# Side-chain replacements in a nanobody against a DUF503 protein

The surface that this nanobody covers on its target, a DUF503 domain-containing protein from Bacillales, is part helix and part β-strand. It mixes charged and polar side chains with a patch of leucine, valine and methionine. All structures here are predicted, and every verdict on binding is computed from their interfaces rather than measured.

Target sequence: MIIGTMTCHCRVPASTSLKDKRRVIKSVITRIKNRYNVSIAEVDMQDHQQLATIGMGVVANTKKQVERELNFALKVLDGEHELEVLSVDHWVG

Starting nanobody: QVQLVESGGGLVQAGDSLRLACAASGIKSYLGAMGWFRQAPGKEREYIARIEMSDGTTYYADSVKGRYTISRDNAKNTAYLQMNSLKPEDTANYYCAASLLSFDGDFVDFVHYWGQGTQVTVSS

Structure prediction before any mutation:
Amino acid sequence: MIIGTMTCHCRVPASTSLKDKRRVIKSVITRIKNRYNVSIAEVDMQDHQQLATIGMGVVANTKKQVERELNFALKVLDGEHELEVLSVDHWVG
Amino acid sequence: QVQLVESGGGLVQAGDSLRLACAASGIKSYLGAMGWFRQAPGKEREYIARIEMSDGTTYYADSVKGRYTISRDNAKNTAYLQMNSLKPEDTANYYCAASLLSFDGDFVDFVHYWGQGTQVTVSS
Repeated sequence: MIIGTMTCHCRVPASTSLKDKRRVIKSVITRIKNRYNVSIAEVDMQDHQQLATIGMGVVANTKKQVERELNFALKVLDGEHELEVLSVDHWVG
Repeated sequence: QVQLVESGGGLVQAGDSLRLACAASGIKSYLGAMGWFRQAPGKEREYIARIEMSDGTTYYADSVKGRYTISRDNAKNTAYLQMNSLKPEDTANYYCAASLLSFDGDFVDFVHYWGQGTQVTVSS
């Protein structure tokens, strides 16, 4: 059993309300959940109008599969026009 | 978002050297690795080398070990491939590649972005 995690520190630069930020974050989380086998949530900065910390985890039988799922999920975040990824921390066991 | 532009390809003689450059634009601070692949006519794409952007660790395919050197300039978000002692067998289209994360395993499985390629032709 191989476990991988990723933490993405993000900003929604056009957000003018907590509702605006949460709409963008919820949309991208849902898109990733629908396409990939990842557990994903906003894990910090929930009350911040623009900042969000997104955490995700993957479980598989190979390191390669864990790495592929984390990589694909990050590509979705990096490609979201309303979202700016500021930094990424990751770990694979 | 990320665009990769290769340069430095061309026609050279056997035994010559060439330096390829791959400039990346739109790069975020967390770019994991940059590297090179090549594809000769009628052959499958071949992994050549990669460099980890965080610590500069390099990896090479056995086919080019000792003749090619990958390096980087983080200030310019550019990776270089120095190719020495070129042979006609090195004739190929050379592609830059980049990944957002660095993992163990085959680099091709983690490539997020590809360049358009630059042709290297080595005549005898």

Residues are numbered sequentially along each chain, not by an antibody scheme. In the starting design, the binder's CDR3 loop covers the target's helical stretch from Lys63 to Asp78 and reaches its strand residues Met6 and His90. CDR1 meets target Asp78, Val85 and Val88. Each variant is made from, and compared with, the best design so far, called the baseline.

## Phe103Tyr

Phe103 in the binder's CDR3 rests against target Glu67, Leu70, His90 and Val92. Its replacement by tyrosine is predicted to be deleterious. The variant cannot be placed reliably on the target, so its contacts are unknown. Tyrosine adds only a hydroxyl, which suggests that this site lacks either the room or a hydrogen-bonding partner for it.

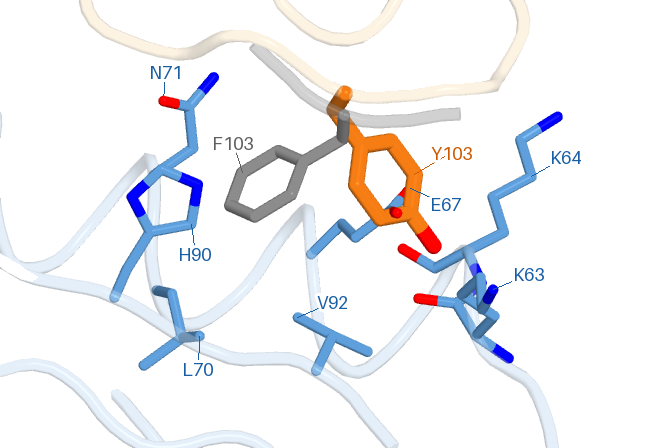
Phe103Tyr laid onto the baseline pose near target Glu67, Leu70, His90 and Val92, with the old side chain gray, the new one orange and target residues blue. In every panel, a dashed line is a polar contact in that particular model; the text counts only contacts that most of the models share.

## Gly105Ser

Binder Gly105, also in CDR3, has no consistent contact with the target. Serine here is predicted to be beneficial, and the variant becomes the baseline. Ser105 lies against target Lys64 and hydrogen-bonds to Glu67. Elsewhere, binder Tyr30 and Leu100 gain packing, while Leu101 and Phe103 lose some. The likely gain is a small polar side chain that reaches the helix where glycine offered nothing.

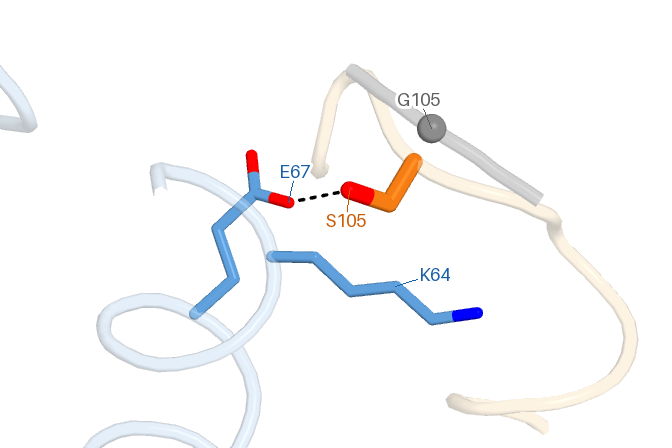
Gly105Ser beside target Lys64 and Glu67.

## His112Asp

In the baseline, binder His112 leans on target Lys75. Exchanging it for aspartate is predicted to be harmful, and no dependable pose emerges. Although a carboxylate might seem a good partner for lysine, it gives up the ring's packing surface and may be repelled by target Asp78 nearby.

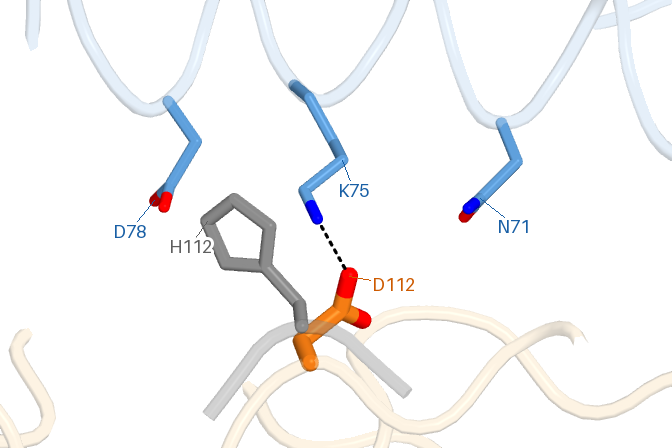
His112Asp with target Asn71, Lys75 and Asp78.

## Phe103Asn + Asp104Pro + Tyr113Phe

Binder Phe103 contacts target Glu67 and Asn71, and binder Tyr113 hydrogen-bonds to target Asp78. Binder Asp104 forms a salt bridge with target Lys63 and a backbone hydrogen bond to Glu67, despite their like charges. Replacing all three is predicted to be deleterious and leaves the binding mode unresolved. Any of them could be responsible: asparagine removes an aromatic ring, proline a charge and a backbone NH, and phenylalanine a hydroxyl.

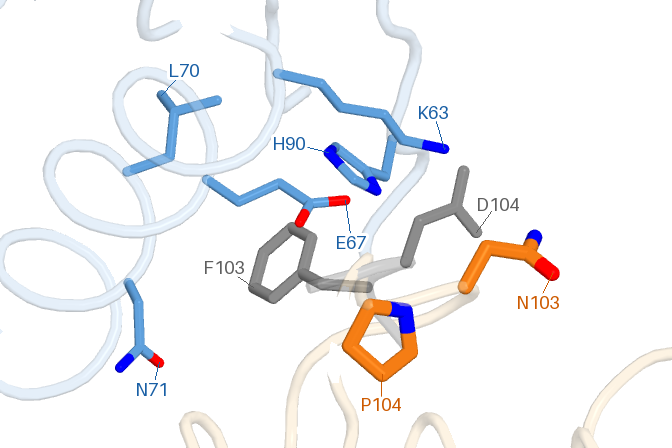
Phe103Asn and Asp104Pro near target Lys63, Glu67, Asn71 and His90.

## Tyr30Lys + Leu101Pro + Ser102Asp

Tyr30 in the binder's CDR1 covers target Leu74, Val85 and Val88 and hydrogen-bonds to Asp78. Binder Leu101 touches target Leu74, Val88 and His90, and the backbone of binder Ser102 bonds to that same histidine. The combination is predicted to be strongly deleterious, with no trustworthy pose. Proline may distort CDR3 where it meets the hydrophobic patch, but this variant cannot separate the three effects.

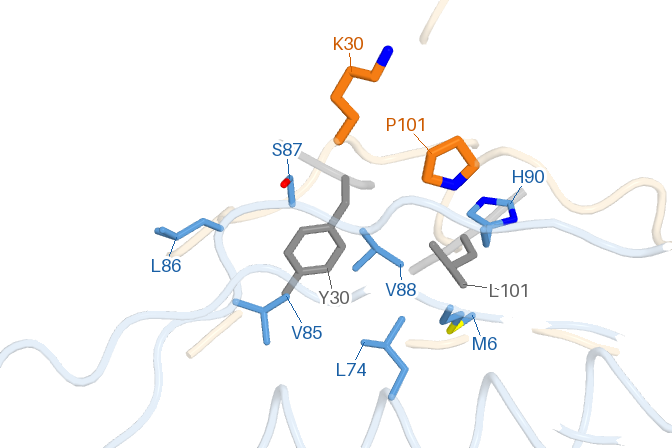
Tyr30Lys and Leu101Pro with target Met6, Leu74, Val85, Val88 and His90.

## Tyr30Leu + Ser105Tyr + Phe110Arg

Here binder Tyr30 changes together with Ser105, the partner of target Lys64 and Glu67, and with binder Phe110, which lies on target Glu67, Arg68 and Asn71. The set is predicted to be very harmful, and the nanobody's position becomes uncertain. Plausibly, tyrosine is too large for the serine's place, arginine is repelled by target Arg68, or leucine fits poorly at position 30.

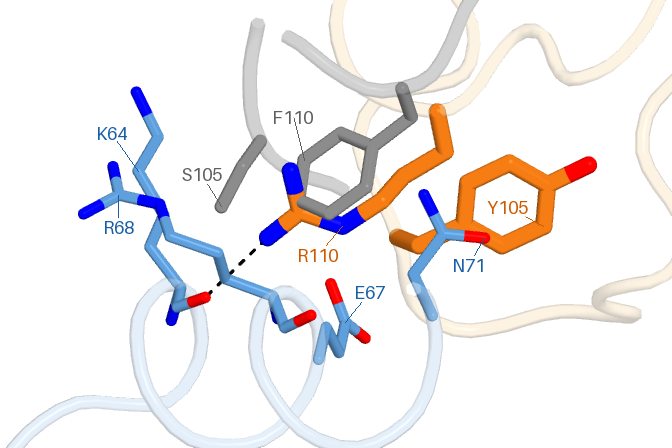
Phe110Arg and Ser105Tyr beside target Lys64, Glu67, Arg68 and Asn71.

## Ser102Asp

Binder Ser102, which meets target His90 through a backbone hydrogen bond, now changes alone. Aspartate is predicted to be deleterious and yields no reliable complex. The contacts do not explain this, since aspartate could make the same backbone bond. The replacement may therefore have contributed to the earlier loss alongside Leu101Pro.

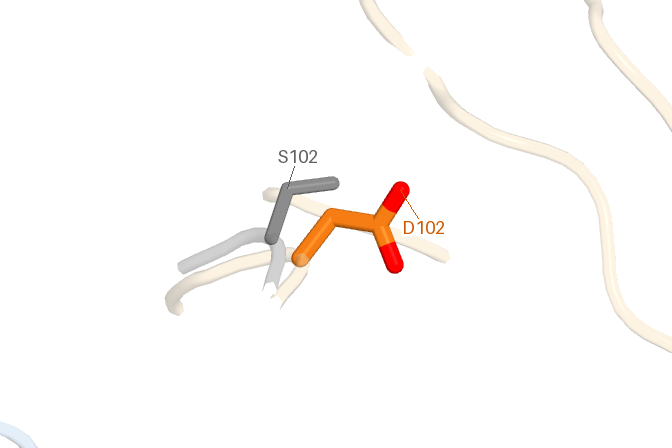
Ser102Asp, with no target residue close enough to be drawn.

## Ser29Asn + Tyr30Met + Asp104Tyr

Binder Ser29 hydrogen-bonds to the backbone of target Leu86, while Tyr30 covers the hydrophobic patch and Asp104 pairs with target Lys63. Together, their replacements are predicted to be harmful. The pose shifts, and neither Asn29 nor Met30 keeps a regular contact. Tyr104 rests on target Glu67, and the salt bridge is gone. Losing both the CDR1 contacts and the charge pair probably outweighs gains elsewhere, such as a hydrogen bond from binder His112 to target Asn71.

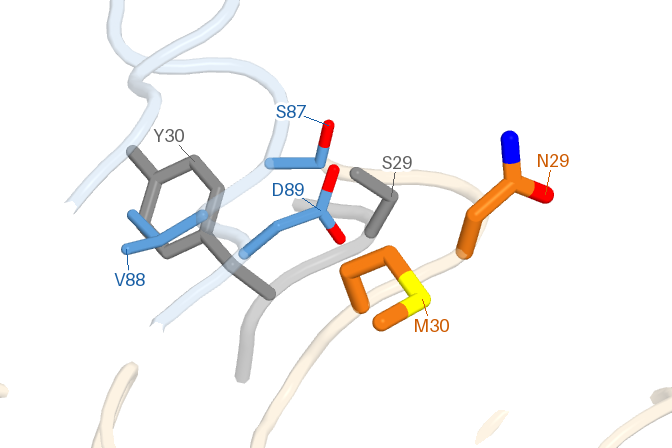
Tyr30Met and Ser29Asn near target Ser87, Val88 and Asp89, with the old binder laid onto the new pose.

## Tyr30Lys

Binder Tyr30, with its packing against target Leu74, Val85 and Val88 and its bond to Asp78, is the only residue replaced. Lysine is predicted to be helpful and joins Ser105 in the baseline. The tyrosine's contacts give way to a hydrogen bond between the backbones of Lys30 and target Leu86. CDR3 also adjusts, with binder Leu101 and the backbone of Asp109 now reaching target Asn71.

Because the new bond at position 30 involves only main-chain atoms, the benefit may come from how the loop settles against the strand. The earlier triple containing Tyr30Lys shows that a useful replacement can be hidden by its companions.

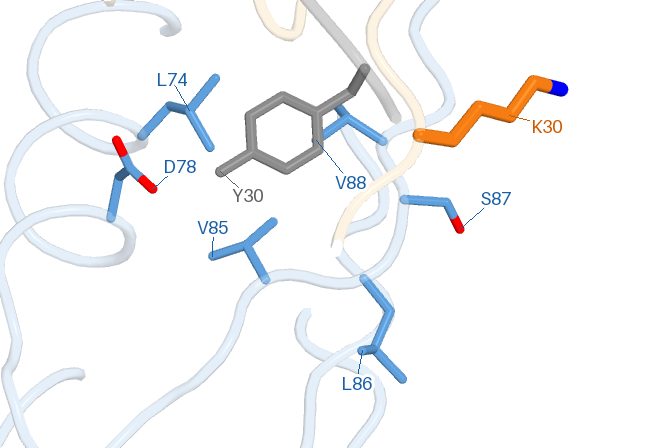
Tyr30Lys with target Leu74, Asp78, Val85, Leu86 and Val88.

## Lys30Tyr + Ser54Asn + Asp104Glu

This variant returns binder Lys30, bonded to target Leu86, to tyrosine. It also changes Ser54 in CDR2, which has no stable contact, and lengthens Asp104, the partner of target Lys63. The result is predicted to be deleterious. Tyr30 recovers its packing and its bond to target Asp78 but lacks the main-chain bond, while Glu104 keeps the salt bridge. Given the preceding variant, the reversion probably explains at least part of the loss.

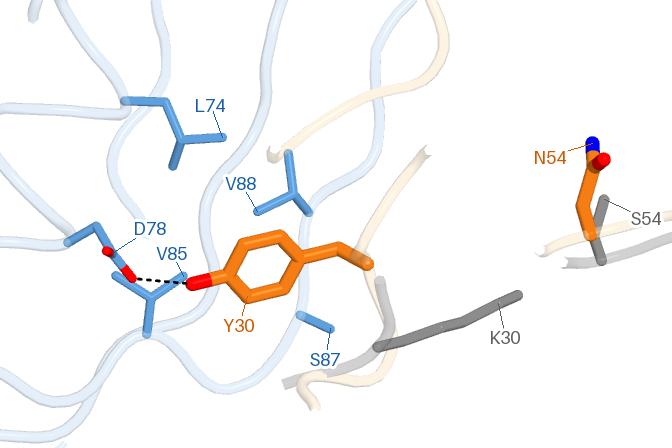
Lys30Tyr and Ser54Asn with target Leu74, Asp78, Val85 and Val88, the old binder laid onto the new pose.

## Phe110Leu

Binder Phe110 now sits against target Glu67 and Asn71. Leucine in its place is predicted to be harmful. It only grazes Asn71, which suggests that a smaller, branched side chain cannot cover the helix surface as the flat ring does.

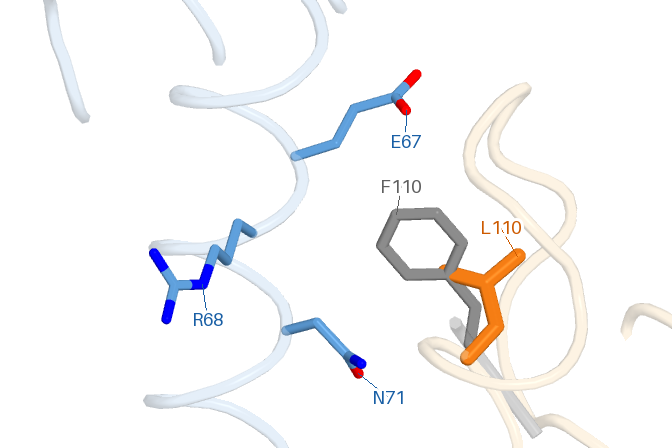
Phe110Leu beside target Glu67, Arg68 and Asn71.

## Ser29Asn + Asp104Arg + Tyr113Phe

Binder Ser29 brushes target Val85 and Leu86, while binder Asp104 and Tyr113 engage target Lys63 and Asp78, respectively. Changing them together is predicted to be strongly deleterious, and no pose can be assigned with confidence. Charge reversal is a natural suspect, since arginine would face a lysine, although the other replacements may share the blame.

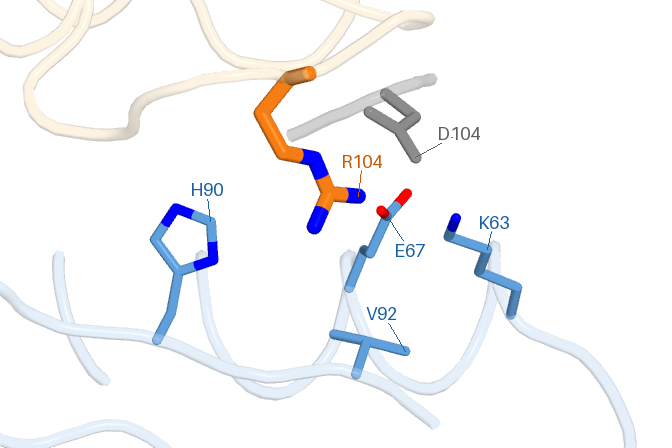
Asp104Arg laid onto the baseline pose near target Lys63, Glu67, His90 and Val92.

## Ser29Asn + Leu101Tyr + Phe103Leu

The lightly engaged Ser29 changes along with two hydrophobic CDR3 residues. Binder Leu101 contacts target Met6, Asn71, Leu74 and Val88, and binder Phe103 contacts target Glu67, Leu70 and His90. This combination is predicted to be very harmful, leaving the complex poorly defined. Tyrosine may crowd the hydrophobic patch while leucine underfills the phenylalanine's site, but neither is tested alone.

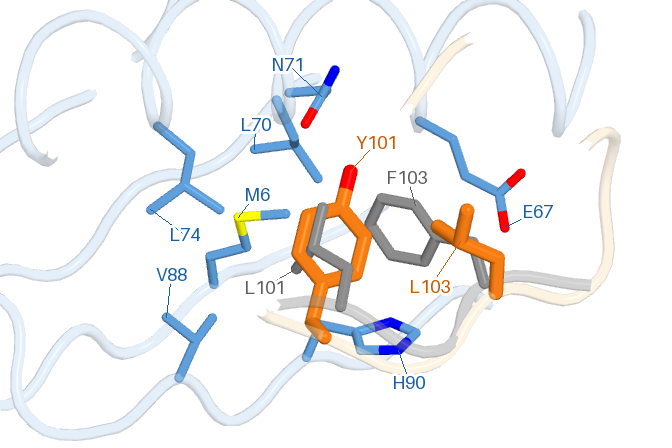
Leu101Tyr and Phe103Leu among target Met6, Glu67, Leu70, Leu74, Val88 and His90.

## Gly32Lys + Leu100Ile + Leu101Ile

Gly32 in the binder's CDR1 has no persistent contact. Binder Leu100 lies on target Leu74 and Asp78, and binder Leu101 on target Met6, Asn71, Leu74 and Val88. The replacements are together predicted to be strongly beneficial, and all three enter the baseline.

Lys32 hydrogen-bonds to the backbone of target Val88. Ile100 keeps the leucine's partners, while Ile101 trades target Asn71 for His90. Binder Phe103 gains target Met6 and Asn71 but leaves Leu70, and binder His112 reaches target Leu74. A further tie to the strand and a closer fit of the β-branched isoleucines could both contribute, so the credit belongs to the set.

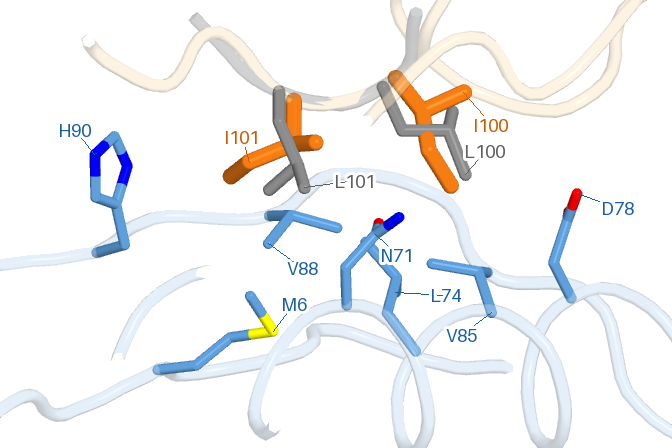
Leu101Ile and Leu100Ile with target Met6, Leu74, Asp78, Val88 and His90.

## Ser102Asp + Asp104Glu + Asp109Glu

Binder Ser102 now only skims target His90. Binder Asp104 pairs with target Lys63, and the backbone of binder Asp109 bonds to target Asn71. These acidic replacements are predicted to be deleterious. The contacts offer no clear reason, since those interactions persist and Glu109 adds a salt bridge to target Arg68. Ser102Asp, unfavorable alone on an earlier baseline, is a plausible cause.

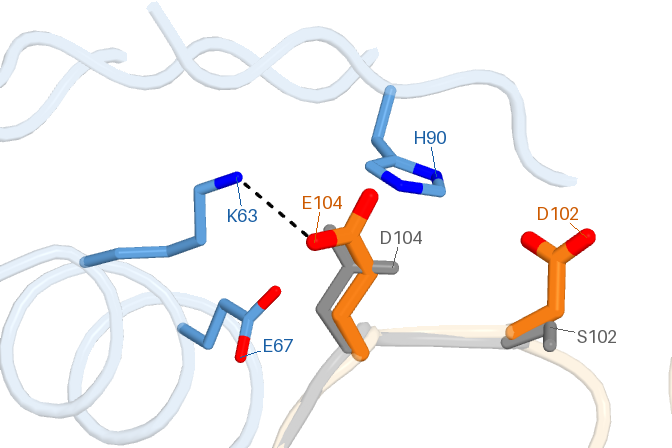
Asp104Glu and Ser102Asp near target Lys63, Glu67 and His90.

## Phe110His

In this baseline, binder Phe110 makes only glancing contact with target Asn71. Histidine at this position is predicted to be harmful. Its contact is equally light, while binder His112 loses target Leu74 and binder Phe103 regains target Leu70. Direct contacts explain little here. As leucine was also unfavorable, phenylalanine may help to support the shape of CDR3.

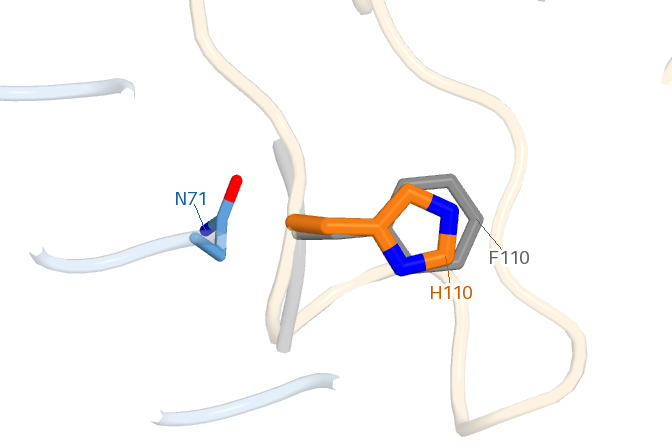
Phe110His beside target Asn71.

## The design carried forward

The best design overall is Tyr30Lys + Gly32Lys + Leu100Ile + Leu101Ile + Gly105Ser. Relative to the start, this set is predicted to be strongly beneficial, and its interface is modelled with confidence.

Final nanobody: QVQLVESGGGLVQAGDSLRLACAASGIKSKLKAMGWFRQAPGKEREYIARIEMSDGTTYYADSVKGRYTISRDNAKNTAYLQMNSLKPEDTANYYCAASIISFDSDFVDFVHYWGQGTQVTVSS

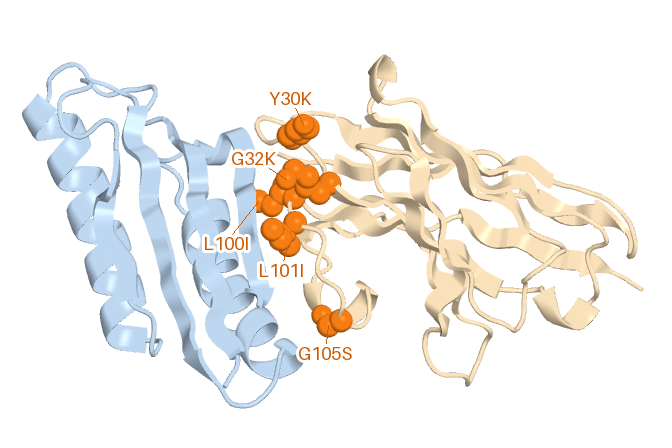
The final complex, with the target pale blue, the binder pale orange and the side chains that differ from the start as orange spheres.

## What this target wants from a binder

Along the strand, the predictions favor a CDR1 that hydrogen-bonds to the target's backbone. Binder Ser29, Lys30 and Lys32 meet target Val85, Leu86 and Val88, respectively, and lysine is preferred to tyrosine at position 30 despite packing less.

Around target Met6, Leu74, Val88 and His90, they favor nonpolar side chains: isoleucine at binder positions 100 and 101, tested only together with Lys32, and phenylalanine at 103.

Along the helix, they favor matched polar partners. Binder Asp104 pairs with target Lys63, the small Ser105 with target Glu67, His112 with target Asn71, and Tyr113 with target Asp78. Phenylalanine remains the preferred residue at binder position 110, even where its contact is slight.

The clearest things to avoid in the binder, each predicted to be harmful alone, are tyrosine at 103, aspartate at 102 or 112, and leucine or histidine at 110. Prolines at 101 or 104, tyrosine at 101 or 105, a positive charge at 104 and loss of the Tyr113 hydroxyl appear only in unfavorable combinations, so the case against each is less certain.